# Designing a nanobody against the chi subunit of DNA polymerase III

An arginine on a helix of the target meets the starting nanobody in three ways: through packing, a hydrogen bond and a salt bridge. The target is the chi subunit of DNA polymerase III from Atopomonas, and the sequence shown may be one domain of it.

Target sequence: MSARVDFYIQGSDQAQQRLILACQIAGKAYRTGQRVHLYCRDQAQLNTLDELLWSLRDEAFFAHDSQPPYHAPITLGHSDDAPKADVLINLAPNIPAFVGQFPRIMELLNQEPEVIQSGRDNYRHYRQQGYDLHSHNL

Starting nanobody: QVQLVESGGGLVQPGGSLRLSCAASGFTFSRYFMNWYRQVPGQGLEWVTSINTGGSTAYADSVKGRFTVSRDNPKSTVSLQMNSLKPEDTGVYYCMAFLVSNLDYDHWGQGTQVTVSS

Co-folded model of the target and the binder:
Amino acid sequence: MSARVDFYIQGSDQAQQRLILACQIAGKAYRTGQRVHLYCRDQAQLNTLDELLWSLRDEAFFAHDSQPPYHAPITLGHSDDAPKADVLINLAPNIPAFVGQFPRIMELLNQEPEVIQSGRDNYRHYRQQGYDLHSHNL
Amino acid sequence: QVQLVESGGGLVQPGGSLRLSCAASGFTFSRYFMNWYRQVPGQGLEWVTSINTGGSTAYADSVKGRFTVSRDNPKSTVSLQMNSLKPEDTGVYYCMAFLVSNLDYDHWGQGTQVTVSS
Repeated sequence: MSARVDFYIQGSDQAQQRLILACQIAGKAYRTGQRVHLYCRDQAQLNTLDELLWSLRDEAFFAHDSQPPYHAPITLGHSDDAPKADVLINLAPNIPAFVGQFPRIMELLNQEPEVIQSGRDNYRHYRQQGYDLHSHNL
Repeated sequence: QVQLVESGGGLVQPGGSLRLSCAASGFTFSRYFMNWYRQVPGQGLEWVTSINTGGSTAYADSVKGRFTVSRDNPKSTVSLQMNSLKPEDTGVYYCMAFLVSNLDYDHWGQGTQVTVSS
């Protein structure tokens, strides 16, 4: 496996700060010409993330799609439907079935116990599957 | 030497309560996530609850509303208050600790037996 997985471990246990970090990463990737898929745990998390993306201070609001069909460079989902893209940002507790389609995967963790618990499970799964793992304490 | 020592297990009737304690030594307790797991007879190891360094908690659905985890950083202890116990709560309860900065390394206790039977 040549795909790279980066674990970003935020020092906060505030759920909104984790979602803000996801938006910041997606925006940076967009400005470098990359396409990003943000994978959410459920519709409620997706709705919150969608609202944050629309509220970002950057005067060029992000072009994004929050449901299929996906055409925009930034997309959000919580189902097995995913676009072809350069970066997967995982905000869900599970690894999506389509993970292997992405050359780069970012697992965003924080100090929330449920997030860390699932993140540790996902880390072990990626290691068992031979991914190139890196961890970053923020 | 890192040690986690569980205590407080025993035999209790359905509907009863127990309080488990885990005494930690050999590491900086306040920097560790603390966790309870259980081994139910005939099943694998099951996560029960976690408490982060700042006291935020999470619970398995099967124990929500009945179990309460807490930590006392000055005493280096984590506790599990178990109320409204059911026969399916029977098992060996393990205390586990890890640093968030090391996602792949765990410290485990030896466990304490909880038996819920009439």

Every structure and change in binding described here is computed, not measured. Residues are numbered sequentially along each chain, without an antibody numbering scheme.

That arginine is R120. With target R124 and R127, it forms a positive patch facing CDR3, the binder's third binding loop. Nearby, target F7, I9, L109 and Y123 offer a hydrophobic surface. CDR1 and CDR2 lie against target D13, Q111, P113, E114 and I116, and the binder's framework meets target Q117.

Each variant is made from, and compared with, the best design so far, called the reference. All substitutions are in the binder.

## 1. F33→Y

What does adding a hydroxyl to this CDR1 ring do?

Prediction: The variant scores far below the reference. F33 rests against target Q111, P113 and I116, whereas the tyrosine variant cannot be placed reliably. The ring may have no room for an extra group at its tip.

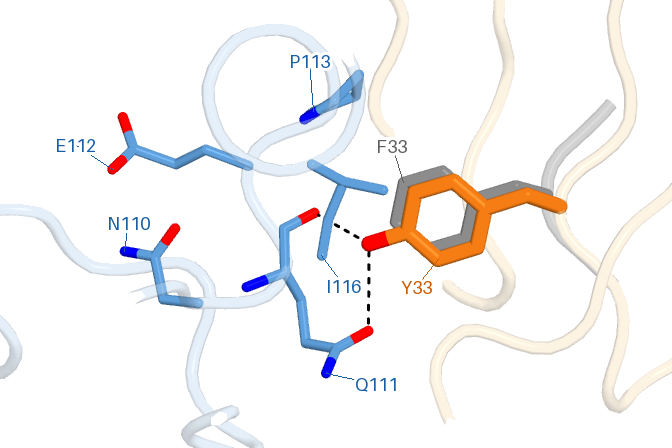
F33→Y near target Q111, P113 and I116, with the old side chain gray, the new one orange and target residues blue. In every panel, a dashed line is a polar contact in that particular model; only those that persist from model to model count as bonds in the text.

## 2. S101→V and D106→V

How do two valines fare in CDR3?

Prediction: The calculation strongly disfavors the pair. S101 only grazes target N137, but D106 forms salt bridges with target R120 and R124, which valine cannot make. Losing that charge is a plausible cause, though the variant has no dependable pose and neither substitution is isolated.

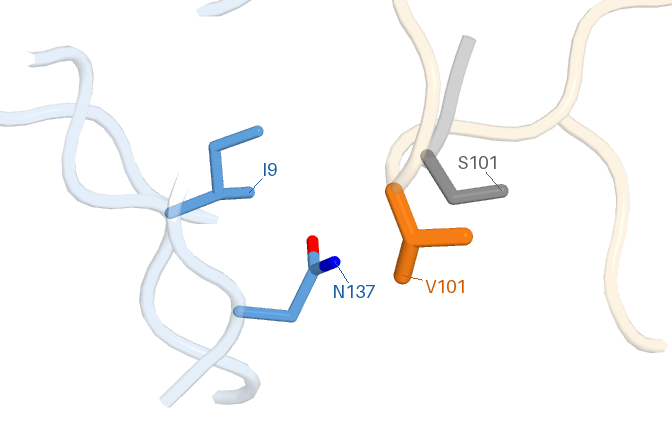
S101→V with target I9 and N137.

## 3. D104→E

Does the length of this CDR3 acid matter?

Prediction: Predicted binding is essentially unchanged, and the reference stays. D104 lies against target Y123 and pairs with R124 and R127. Glutamate keeps Y123 and the R127 bridge, adds packing on R127 and loses the R124 bridge. Binder V100 gains contact with target Q111, while binder L103 stops packing against R120. These changes may roughly cancel.

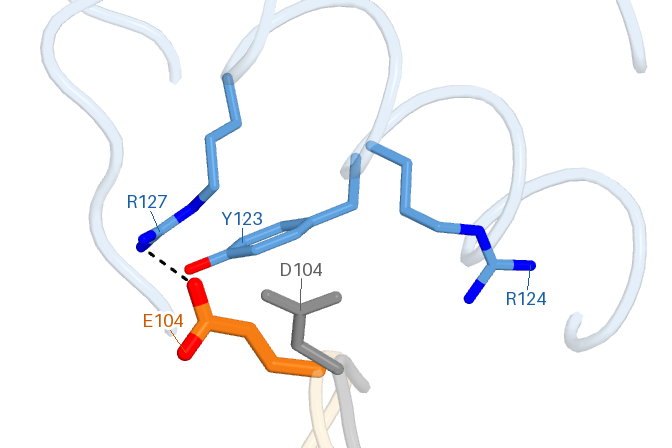
D104→E with target Y123, R124 and R127.

## 4. Y105→E

What happens when a CDR3 aromatic becomes an acid?

Prediction: The predicted effect is positive, and E105 is carried forward. Y105 merely brushes target R120, while E105 makes a backbone hydrogen bond with it. Binder N35 and S50 gain hydrogen bonds to target Q117, although binder F33 loses its packing against target P113. An extra negative charge probably suits this arginine-rich surface, even without a salt bridge of its own.

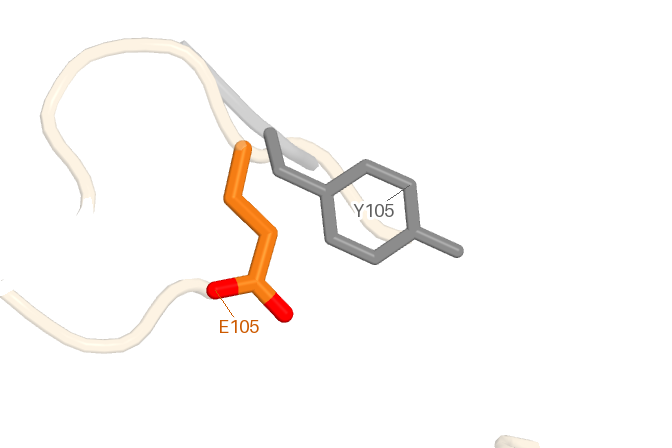
Y105→E, with no target residue near enough to be drawn.

## 5. F33→L and S101→I

What comes of placing branched hydrophobic side chains in CDR1 and CDR3?

Prediction: Predicted binding is greatly reduced. In the reference, F33 contacts target Q111 and I116, and S101 skims target N137. No trustworthy pose emerges for the variant, so contacts cannot show which substitution is responsible.

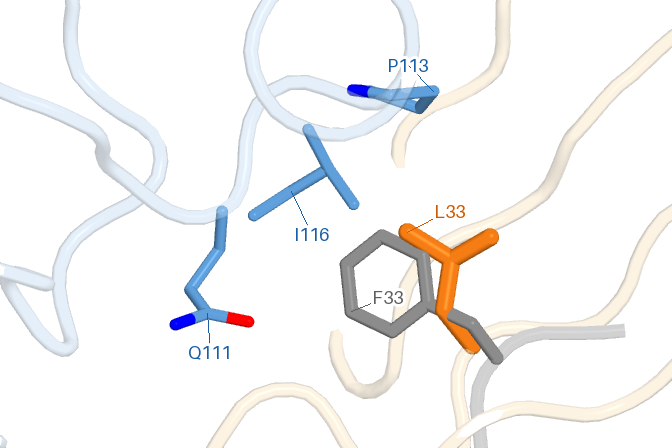
F33→L with target Q111, P113 and I116.

## 6. F98→E

How does an acid fare in place of another CDR3 ring?

Prediction: It scores below the reference. F98 packs against target I116 and R120. Glutamate keeps R120 and forms a salt bridge with it, but gives up I116. Binder N52, L99 and S101 gain contacts, while binder N35, Y37 and S50 all lose hydrogen bonds to target Q117. The new charge pair apparently does not repay these losses.

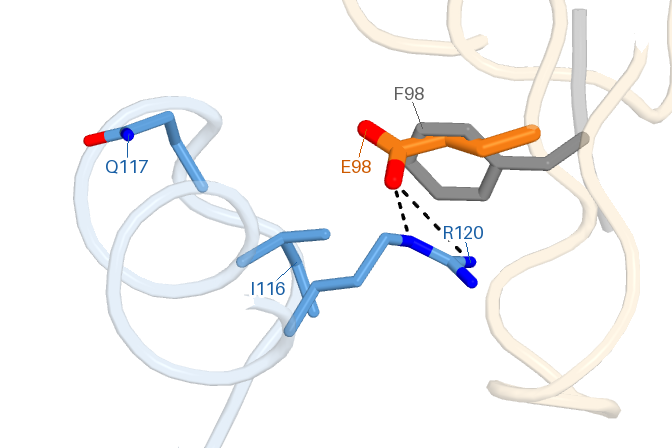
F98→E with target I116, Q117 and R120.

## 7. S56→T and V100→P

What follows from an extra methyl in CDR2 and a proline in CDR3?

Prediction: The calculation favors the pair, and both join the reference. T56 keeps serine's hydrogen bond to target D13 and adds packing against P113. V100 rests on target I116, whereas P100 only lightly touches I9, Q111 and I116. The added packing may help, or proline may stiffen the loop in a useful shape, but the two effects cannot be separated.

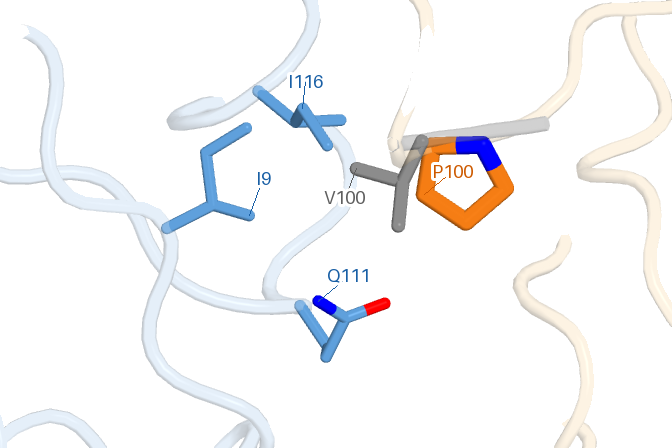
V100→P with target I9, Q111 and I116.

## 8. F33→H

Does a smaller, polar ring suit this CDR1 position?

Prediction: Predicted binding is improved, and H33 is kept. F33 packs against target Q111 and I116. Histidine gives up I116 but both packs against Q111 and hydrogen-bonds to it, and binder P100 now settles against Q111 too. Taken with the tyrosine result, this suggests that a polar group helps here when it sits within a compact ring.

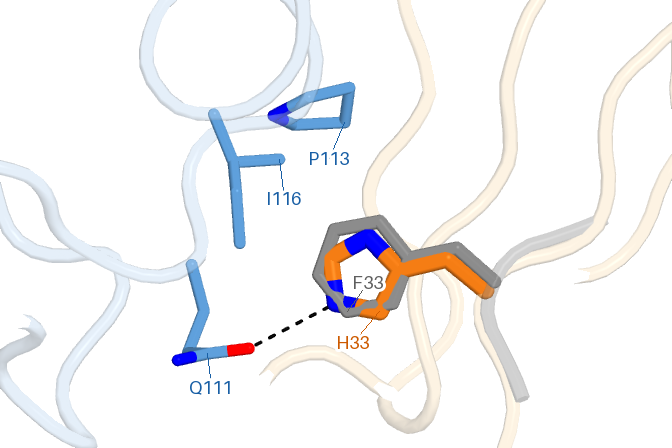
F33→H with target Q111, P113 and I116.

## 9. D104→M

Can a flexible, neutral side chain stand in for this CDR3 acid?

Prediction: The predicted effect is negative. In the current reference, D104 touches target Y123 and forms a salt bridge with R127. Methionine lies along Y123, R124 and R127 but has no charge to offer. Since glutamate is tolerated, charge seems to matter more here than broader packing.

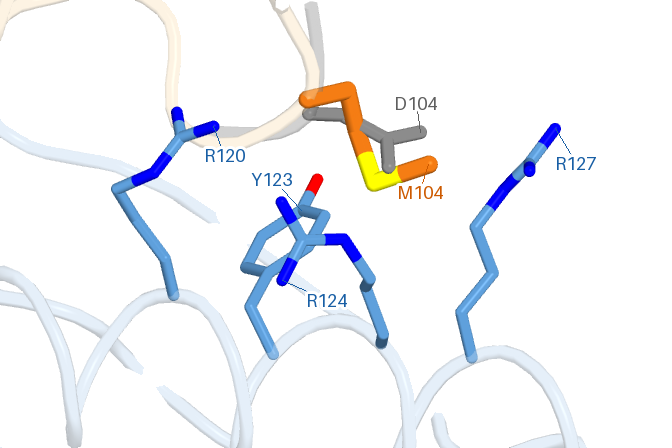
D104→M with target R120, Y123, R124 and R127.

## 10. S50→T

What does an extra methyl do at this CDR2 serine?

Prediction: The variant is disfavored by the calculation. S50 scarcely reaches target P113, and threonine packs against it. The contacts do not explain the decline, a reminder that closer contact need not mean better predicted binding.

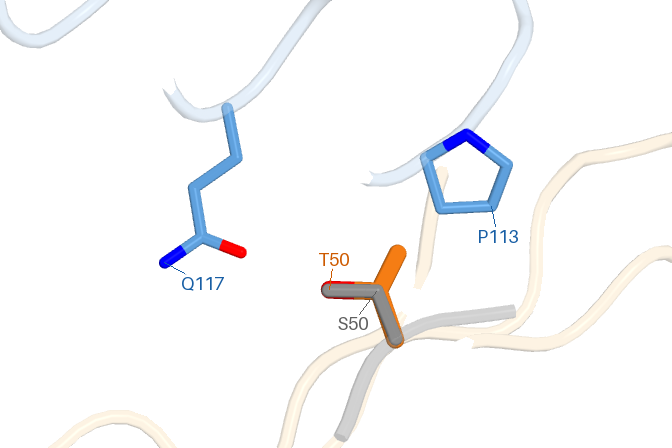
S50→T with target P113 and Q117.

## 11. F98→L

How does a smaller hydrophobic residue compare with this CDR3 ring?

Prediction: Leucine scores below phenylalanine. Both contact target I116 and R120, but binder N102 and L103 lose their backbone hydrogen bonds to R120, and L103 leaves target L109. Binder H33 does gain contact with I116. As glutamate also falls short here, the ring may help hold the surrounding interface in position.

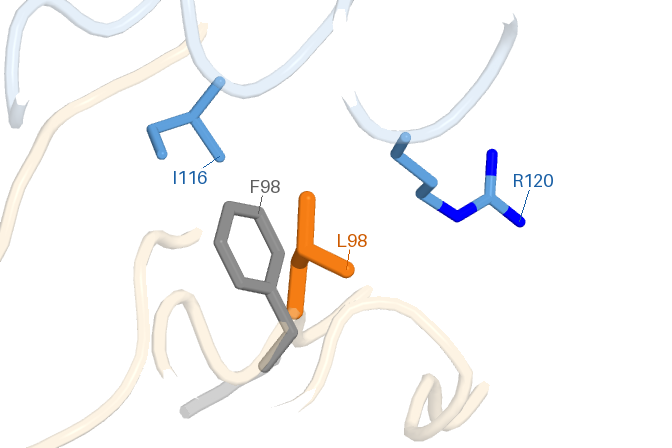
F98→L with target I116 and R120.

## 12. N52→R and L103→I

What results from a long, positive side chain in CDR2 and a leucine isomer in CDR3?

Prediction: The predicted effect is strongly negative. N52 hydrogen-bonds to target D13 and the Q111 backbone. L103 nestles among target F7, I9, L109, R120 and Y123, with a backbone hydrogen bond to R120. The variant's placement is uncertain. Arginine may be too long, or isoleucine's earlier branch may fit poorly, and both could contribute.

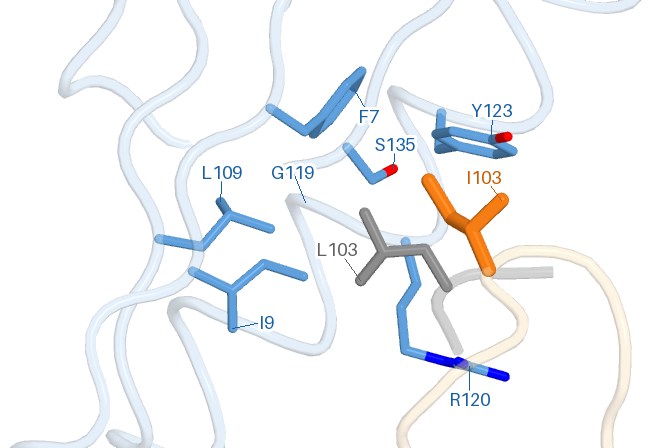
L103→I, laid onto the earlier design's pose, with target F7, I9, L109, R120 and Y123.

## 13. A58→F and D106→E

How does the interface respond to a ring in CDR2 and a longer acid in CDR3?

Prediction: This variant scores far below the reference. A58 sits against target P113 and E114, and D106 bridges target R120 and R124. The altered binder finds no convincing position. Phenylalanine could crowd the helix, or glutamate could misplace the charge, but neither is tested alone.

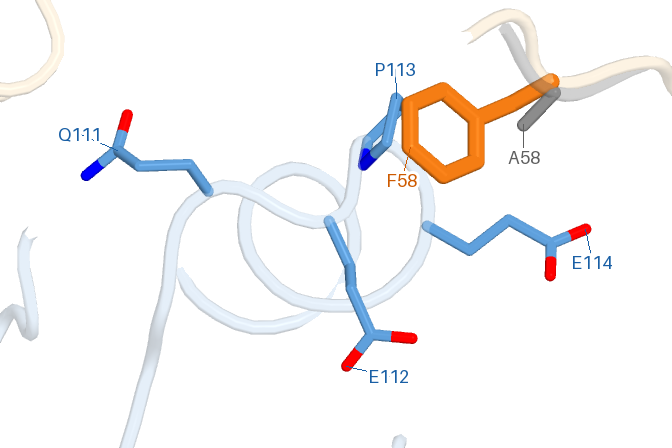
A58→F, laid onto the earlier design's pose, with target Q111, E112, P113 and E114.

## 14. L103→Y

What if this CDR3 leucine becomes aromatic?

Prediction: Predicted binding is sharply reduced. Of leucine's packing partners on the target, tyrosine keeps I9 and Y123 but loses F7, L109 and R120, and the backbone hydrogen bond moves from R120 to R124. Binder H33 and P100 also stop packing against target Q111, as does binder D104 against Y123. The ring is probably too bulky or polar for this hydrophobic patch.

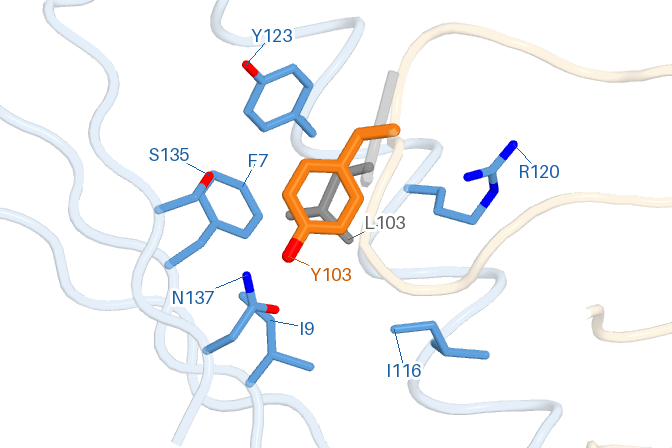
L103→Y with target F7, I9, R120 and Y123.

## 15. D104→W

How does the largest aromatic side chain fare in place of this CDR3 acid?

Prediction: It is heavily disfavored by the calculation. Tryptophan keeps contact with target Y123 and adds R120, but forfeits the R127 salt bridge. Binder N102 loses its backbone hydrogen bond to R120, and binder H33 and P100 lose their packing against target Q111. Bulk may compound the loss of charge already seen with methionine.

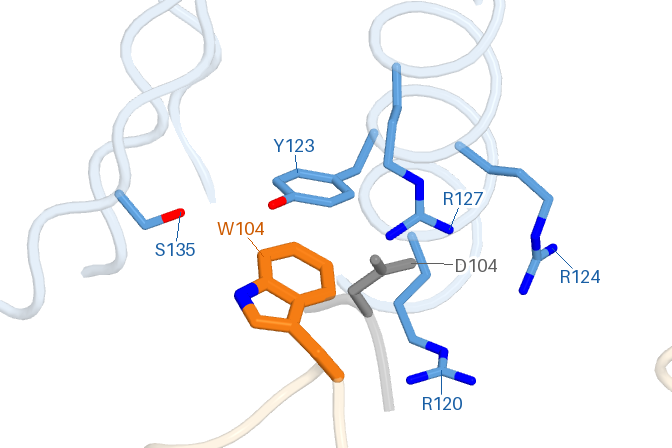
D104→W with target R120, Y123, R124 and R127.

## The final design

The best design is variant 8, which carries F33→H, S56→T, V100→P and Y105→E. It scores far above the starting nanobody, and its interface is predicted with confidence.

Final sequence: QVQLVESGGGLVQPGGSLRLSCAASGFTFSRYHMNWYRQVPGQGLEWVTSINTGGTTAYADSVKGRFTVSRDNPKSTVSLQMNSLKPEDTGVYYCMAFLPSNLDEDHWGQGTQVTVSS

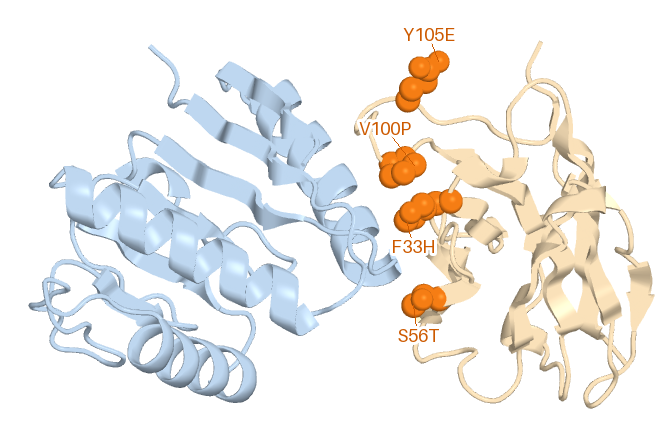
The whole final complex, with the target pale blue, the binder pale orange and side chains that differ from the start as orange spheres.

## What this target wants from a binder

The predictions favor a CDR3 that combines fitted hydrophobic residues with acids. Binder L103 covers target F7, I9, L109 and Y123, while the ring of binder F98 rests on target I116 and R120. Acids at binder positions 104 to 106 complement the target's arginines. Aspartate and glutamate both serve at 104, glutamate is favored over tyrosine at 105, and D106 pairs with R120 and R124.

In the other loops, the predictions favor compact side chains, mostly polar. Binder H33 hydrogen-bonds to target Q111, binder N52 and T56 to target D13, and binder A58 fits against target P113 and E114. T56 and P100 are supported only as a pair, and the case for keeping N52, A58 and D106 rests on their contacts and on double substitutions.

The calculations argue against tyrosine at binder position 33 or 103, leucine or glutamate at 98, threonine at 50, and methionine or tryptophan at 104. Several of these add a local contact while costing others, so judge each substitution across the whole interface.